Edits to a minibinder against a ThuA-like protein

The target was a ThuA-like domain-containing protein from Paenibacillaceae, possibly one domain of a longer chain. Its binding site spanned helices, strands and loops.

Target sequence: MNTKKKSLLLGDYTHPKFHPLQGVDAQISHILNDVMSVQCSENKNMLLAENIKHFDLCICYIDLWDEKISRQQAAGLLSYVSQGGGLLVLHNGISIGNRRHEMAQLLGGRFIGHPAIQPLSFRVSEGQHAITGGIESFELDEEPFQFQFDPFTEKAVLLEYKQGDEWHPAAWKHNYGLGRVAYLMPGHHEPSFLHPQVRKLILQAAKYAAHLPV

Starting binder, 65 residues: VDDDDERGPKTPRQRRVMEIFKEVLASSEDILDDNDDDFDLSGEDGEKKKKVLMLLHILYQLLQQ

Structure prediction before any mutation:
Amino acid sequence: MNTKKKSLLLGDYTHPKFHPLQGVDAQISHILNDVMSVQCSENKNMLLAENIKHFDLCICYIDLWDEKISRQQAAGLLSYVSQGGGLLVLHNGISIGNRRHEMAQLLGGRFIGHPAIQPLSFRVSEGQHAITGGIESFELDEEPFQFQFDPFTEKAVLLEYKQGDEWHPAAWKHNYGLGRVAYLMPGHHEPSFLHPQVRKLILQAAKYAAHLPV
Amino acid sequence: VDDDDERGPKTPRQRRVMEIFKEVLASSEDILDDNDDDFDLSGEDGEKKKKVLMLLHILYQLLQQ
Repeated sequence: MNTKKKSLLLGDYTHPKFHPLQGVDAQISHILNDVMSVQCSENKNMLLAENIKHFDLCICYIDLWDEKISRQQAAGLLSYVSQGGGLLVLHNGISIGNRRHEMAQLLGGRFIGHPAIQPLSFRVSEGQHAITGGIESFELDEEPFQFQFDPFTEKAVLLEYKQGDEWHPAAWKHNYGLGRVAYLMPGHHEPSFLHPQVRKLILQAAKYAAHLPV
Repeated sequence: VDDDDERGPKTPRQRRVMEIFKEVLASSEDILDDNDDDFDLSGEDGEKKKKVLMLLHILYQLLQQ
């Protein structure tokens, strides 16, 4: 009866601009191997209600900086998450909200820019959450993303990166209707997915978003 | 597919709120889709988007109750 949970991983294979899914797909599949299967696709029509409803988790790693998903694709994703579907957005996947306000609301915030990729220090934000259980501070070469948060979203910041003397959000989660949304900034390229702390964060965030015990 | 397990609307109230949520999405597609290259919500078109975004927010908060 209860078969292995199923996730959709959406990203770019054929003509990636910045973040090819090739290589990353194998890493995410390996990270999640014991808890859910991963179906990889570059077809944004997987977000249509008739398609996405078959998944327990949607993992977004697609570049949409200069374009937007169709209204039907956006409605499909919004309906899916609001009805209890899980959404995990990794790094560049935040771009799904760059050209659609309702997607930025779904995410809880939007990307507004970044300095160049550089060595960053990461720490777990104060407060306890299952997603960050057992996560220790770590160093990683990453793009220090800057965000504008939706003022109505009751989000929990999970991870922060240091730039200068200040700490900035690097991961958060919130609820959208009956669904769970988590964002993780680490994930610029395949080496980020090899880092033990990043791998643990992805596993725990995926379980959380899919309503699995963390 | 095991999509009915622990998720989705569970009560008659939640199901009604979800139906309203879907109706708002359907009736607001043109407003949400229209010409939004920046996040400047000022002006007449921006005010329409703010109303839709606020309504969606209220509805998804009601689902959580």

The site included a basic cluster (K68, R71, R99, R100), a helical surface from A75 to Q83, another around H101, and a strand running into a loop from H174 to L178. The binder met these with two helices and two loops. All structures and outcomes here were computed, and none was checked by experiment.

1. With D36V in place, the target was predicted to be engaged about as well as by the starting design, which remained the baseline. Binder D36, in the loop between the helices, had no stable partner, and valine only grazed target H101. Little seemed to depend on this charge.

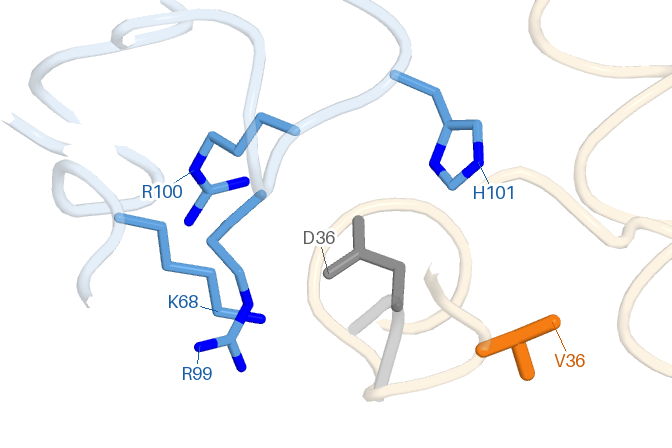
Binder edit D36V near target K68, R99, R100 and H101, with the old side chain gray, the new one orange and target residues blue. Dashes in these pictures mark polar contacts in a single prediction; the discussion ignores those that don't recur across predictions.

2. The mutant bearing G8L was predicted to engage the target far less tightly than the baseline did. Binder G8 had made a backbone-to-backbone hydrogen bond with target Q83, and the mutant could not be placed reliably. Glycine allows backbone angles that leucine disfavors, which this loop may have needed.

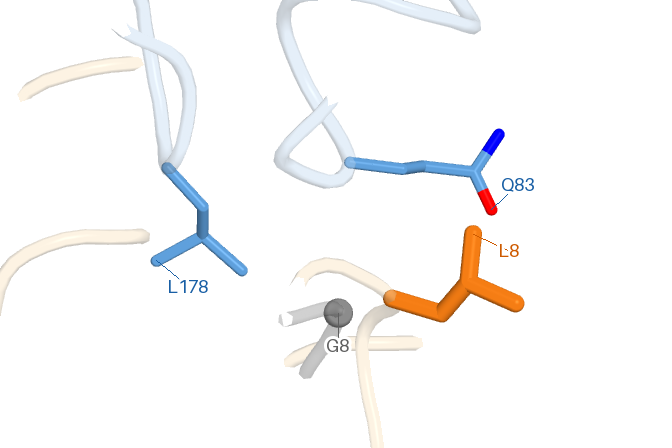
Binder edit G8L beside target Q83 and L178.

3. With L53M in place, the modelled binder fell far short of the baseline. Binder L53, in helix 2, had rested against target H101, E102 and Q105, with a backbone hydrogen bond to Q105. No dependable pose emerged for the mutant. Branched leucine perhaps fitted this spot better than flexible methionine.

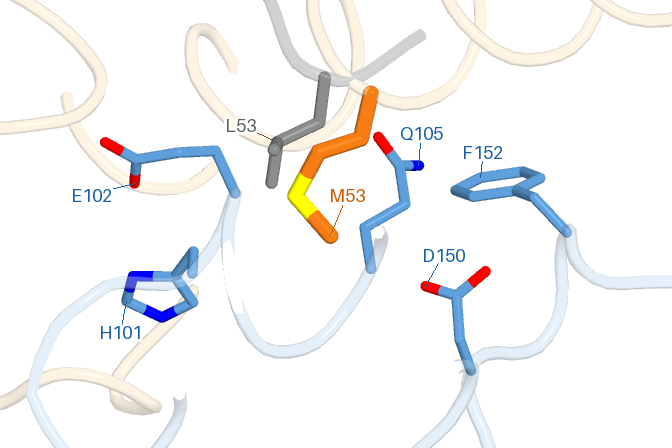
Binder edit L53M among target H101, E102, Q105 and F152.

4. With Q14S, F21H, L25V and Q64N together, predicted engagement was far worse than for the baseline. In helix 1, binder Q14 had skimmed target L178, F21 had lain against target S82 and Y176, and L25 against target L78. Binder Q64 had hydrogen-bonded to the target backbone at N175 and G177. The mutant's placement was uncertain. Shorter or more polar side chains may have undone these contacts, but no single edit could be blamed.

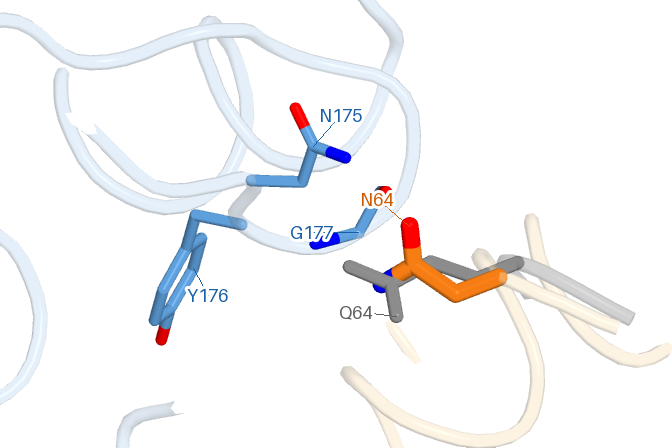
Binder edit Q64N, laid onto the earlier design's pose, with target N175, Y176 and G177.

5. The mutant bearing E29Q was predicted to bind far more tightly and became the baseline. Binder position 29, in helix 1, leaned on target R71 both before and after, so the contacts did not explain the gain. Notably, the glutamate had formed no salt bridge despite lying beside an arginine.

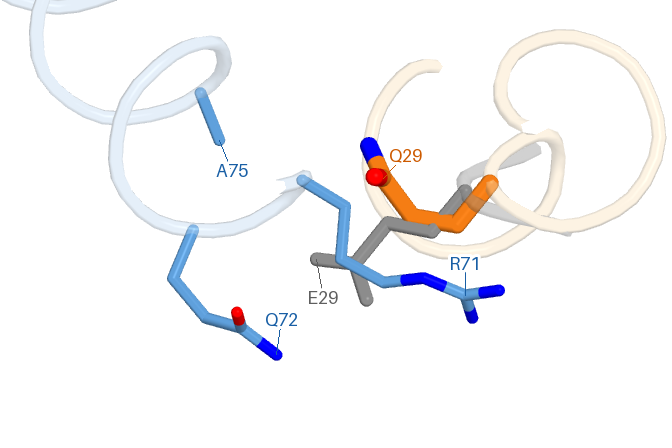
Binder edit E29Q beside target R71, Q72 and A75.

6. With Q29M, N35G, F39V and L53M, the binder was predicted to underperform the baseline badly. Binder M29 still met target R71, and G35 kept a hydrogen bond to target K68, through backbone. Binder F39 had spread over target N98, H101, A104 and R110, whereas valine hardly reached H101. Binder M53 lost target E102, while binder K22 gained contact with target Q83. L53M was a plausible culprit given mutant 3, though it was not isolated here.

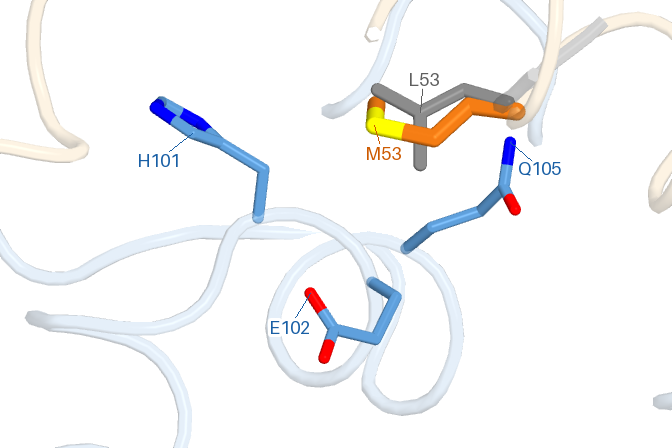
Binder edit L53M with target H101, E102 and Q105.

7. With L25Q in place, computed engagement was far worse than for the baseline. Binder L25 had nestled against target A75 and L78, and the mutant had no trustworthy pose. A polar amide probably suited this nonpolar patch poorly.

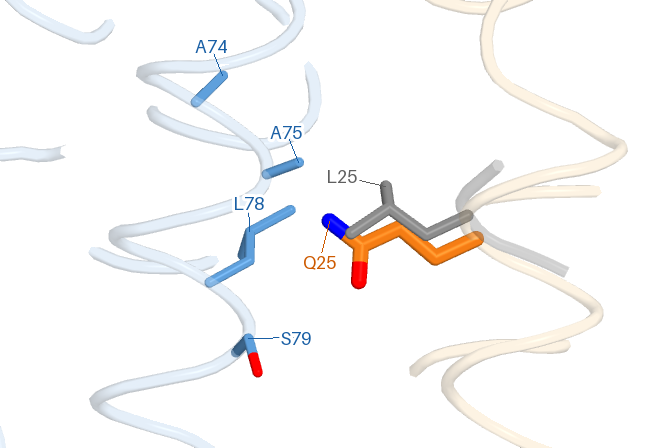
Binder edit L25Q facing target A74, A75, L78 and S79.

8. The mutant bearing D4S, F21Y, D30Y and L63R was predicted to bind far less tightly than the baseline. Binder D4 had no regular partner, but F21 had contacted target L78, S82 and Y176, D30 had formed a salt bridge with target R71, and L63 had covered target S82, G177 and L178. The new arrangement could not be resolved. Losing the salt bridge or putting polar groups into close-fitting sites could each have contributed.

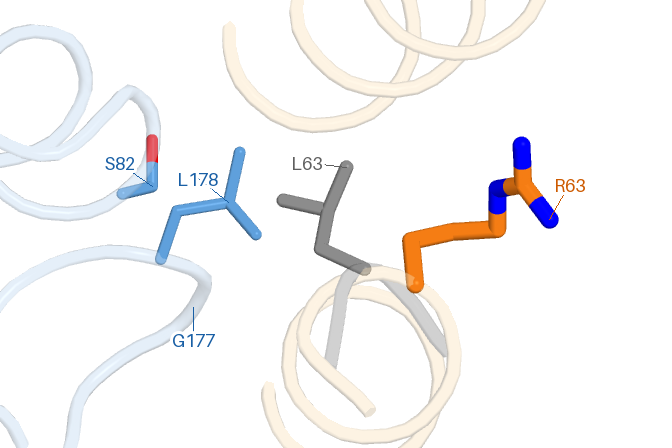
Binder edit L63R, laid onto the earlier design's pose, with target S82, G177 and L178.

9. With Y60V in place, the mutant was predicted to outbind the baseline and replaced it. Binder Y60, in helix 2, had touched target Q105, Y176 and G177, and valine kept only Y176 and G177. An aromatic ring was apparently unnecessary, although the contacts left the improvement unexplained.

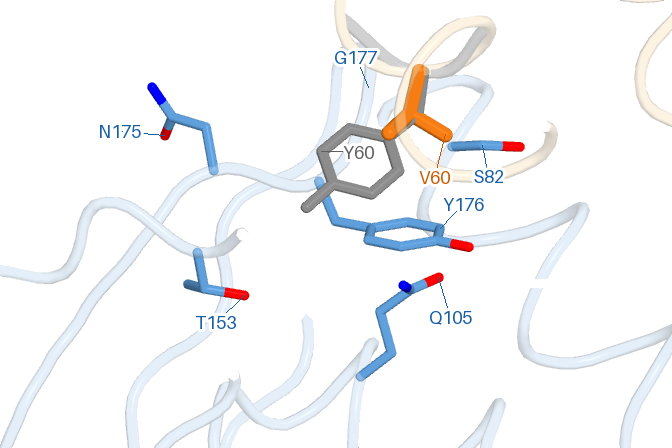
Binder edit Y60V near target Q105, Y176 and G177.

10. With Q61K in place, the target was engaged about as well in the prediction, and the baseline stood. Binder Q61, in helix 2, had made no lasting contact, whereas lysine formed a salt bridge with target E154. Binder P9 also met target Q83. Surface salt bridges often add little because water competes for both charges, which may have applied here.

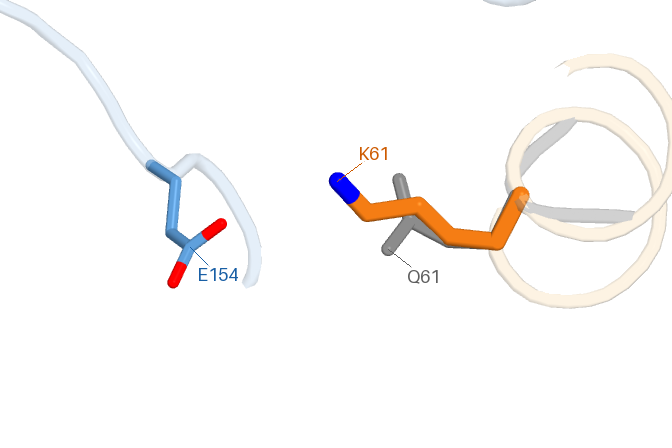
Binder edit Q61K opposite target E154.

11. The mutant bearing K22E, D34S, V60Y and Q61K was predicted to bind more tightly than the baseline, and all four edits were carried forward. Binder K22 had hydrogen-bonded to target Q83, and glutamate reached target S79 as well. Binder S34 brushed target K68, where aspartate had had no steady partner. The restored binder Y60 met target Y176 and G177, as valine had, and binder K61 again paired with target E154. Elsewhere, binder R7 and Q64 gained hydrogen bonds to the target backbone at K53 and N175, respectively, while binder F21 lost target L78 and binder F39 lost target N98 and A104. Since Q61K alone had been neutral and valine had earlier beaten tyrosine, credit belonged only to the combination.

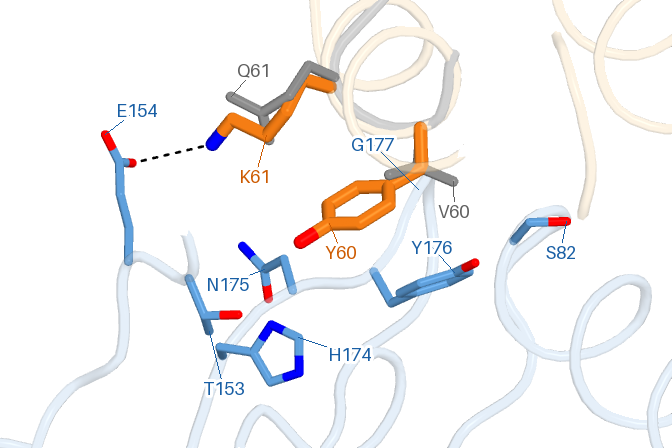
Binder edits V60Y and Q61K with target E154, Y176 and G177.

12. With F21I in place, the modelled binder trailed the baseline by a wide margin. The ring of binder F21 had lain against target S82 and Y176, but isoleucine held no consistent contact. Binder E22 and Q64 lost hydrogen bonds to target Q83 and N175, respectively, and binder L25 left target A75. Binder Y60 gained contact with target S82 and a hydrogen bond to Y176, evidently too little to compensate. Isoleucine probably lacked the ring's reach.

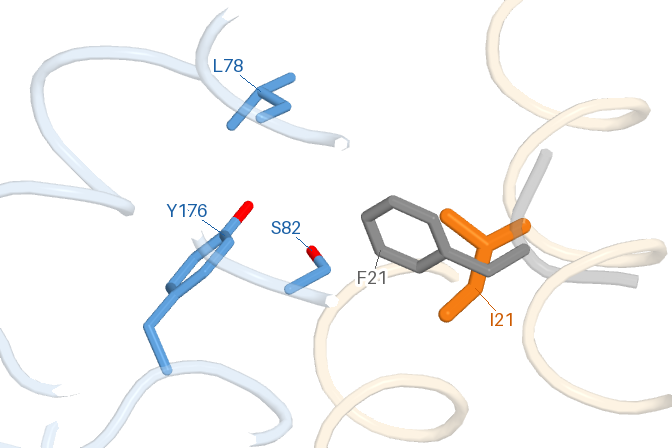
Binder edit F21I facing target L78, S82 and Y176.

13. With F39S in place, predicted engagement was about equal to that of the baseline, which was retained. Binder F39, in the connecting loop, had rested on target H101 and R110, and serine only skimmed them. The ring seemed dispensable in this background, cautioning against blaming F39V for mutant 6.

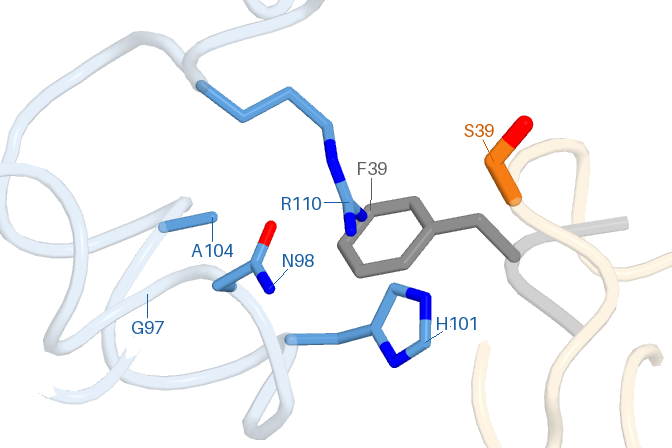
Binder edit F39S near target N98, H101, A104 and R110.

14. The mutant bearing D36Y was predicted to bind about as tightly as the baseline and was not kept. Binder position 36 exchanged a glancing contact with target H101 for a fuller one with target K68. As with D36V, this loop position appeared tolerant.

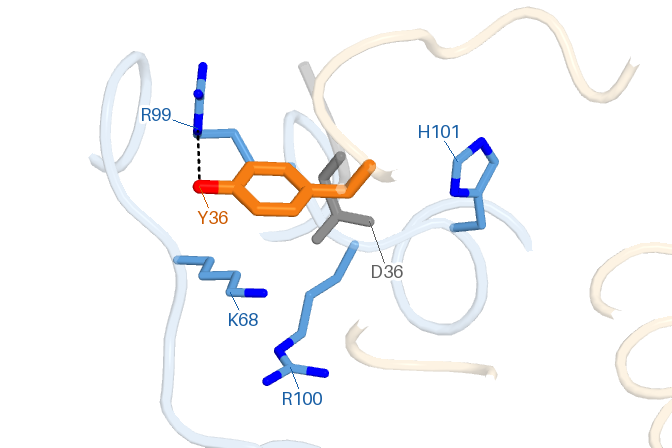
Binder edit D36Y among target K68, R99, R100 and H101.

15. With M18Q in place, the binder was predicted to roughly match the baseline, which stayed unchanged. Binder M18, in helix 1, had lain against target S82 and Q83. Glutamine kept the Q83 contact and hydrogen-bonded to S82. Binder F21 regained target L78, but binder E22 lost its hydrogen bond to target Q83, and binder D37 its salt bridge to target R99. Gains and losses may have cancelled.

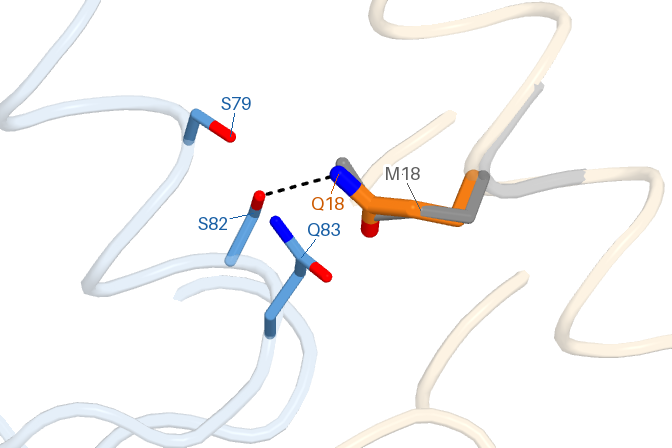
Binder edit M18Q beside target S79, S82 and Q83.

The best design was mutant 11, which differed from the start by K22E, E29Q, D34S and Q61K. Its interface was modelled with confidence, and its predicted binding was far better than the start's.

Final sequence: VDDDDERGPKTPRQRRVMEIFEEVLASSQDILDSNDDDFDLSGEDGEKKKKVLMLLHILYKLLQQ

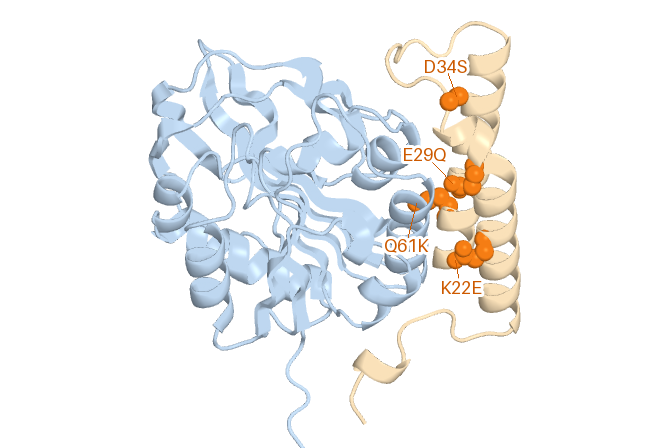
The final complex, with the target pale blue, the binder pale orange and side chains that differ from the start as orange spheres.

Overall, the predictions favored a binder with glycine at position 8 against the backbone of target Q83, phenylalanine at 21 against target S82 and Y176, leucine at 25 on target A75 and L78, and leucine at 53 on target H101, E102 and Q105. Beside target R71, they strongly preferred glutamine to glutamate at binder position 29. The best design also kept binder D30, D33 and D37 against the target's basic cluster, and binder L63 and Q64 around target G177, though none was edited alone. Binder E22, S34 and K61 were favored only as a group with Y60, and valine also served at 60.

Binder positions 18, 36 and 39 tolerated the single edits tried. The predictions argued against bulk at 8, trading the ring at 21 for a shorter branched chain, a polar side chain at 25, and even the seemingly conservative methionine at 53.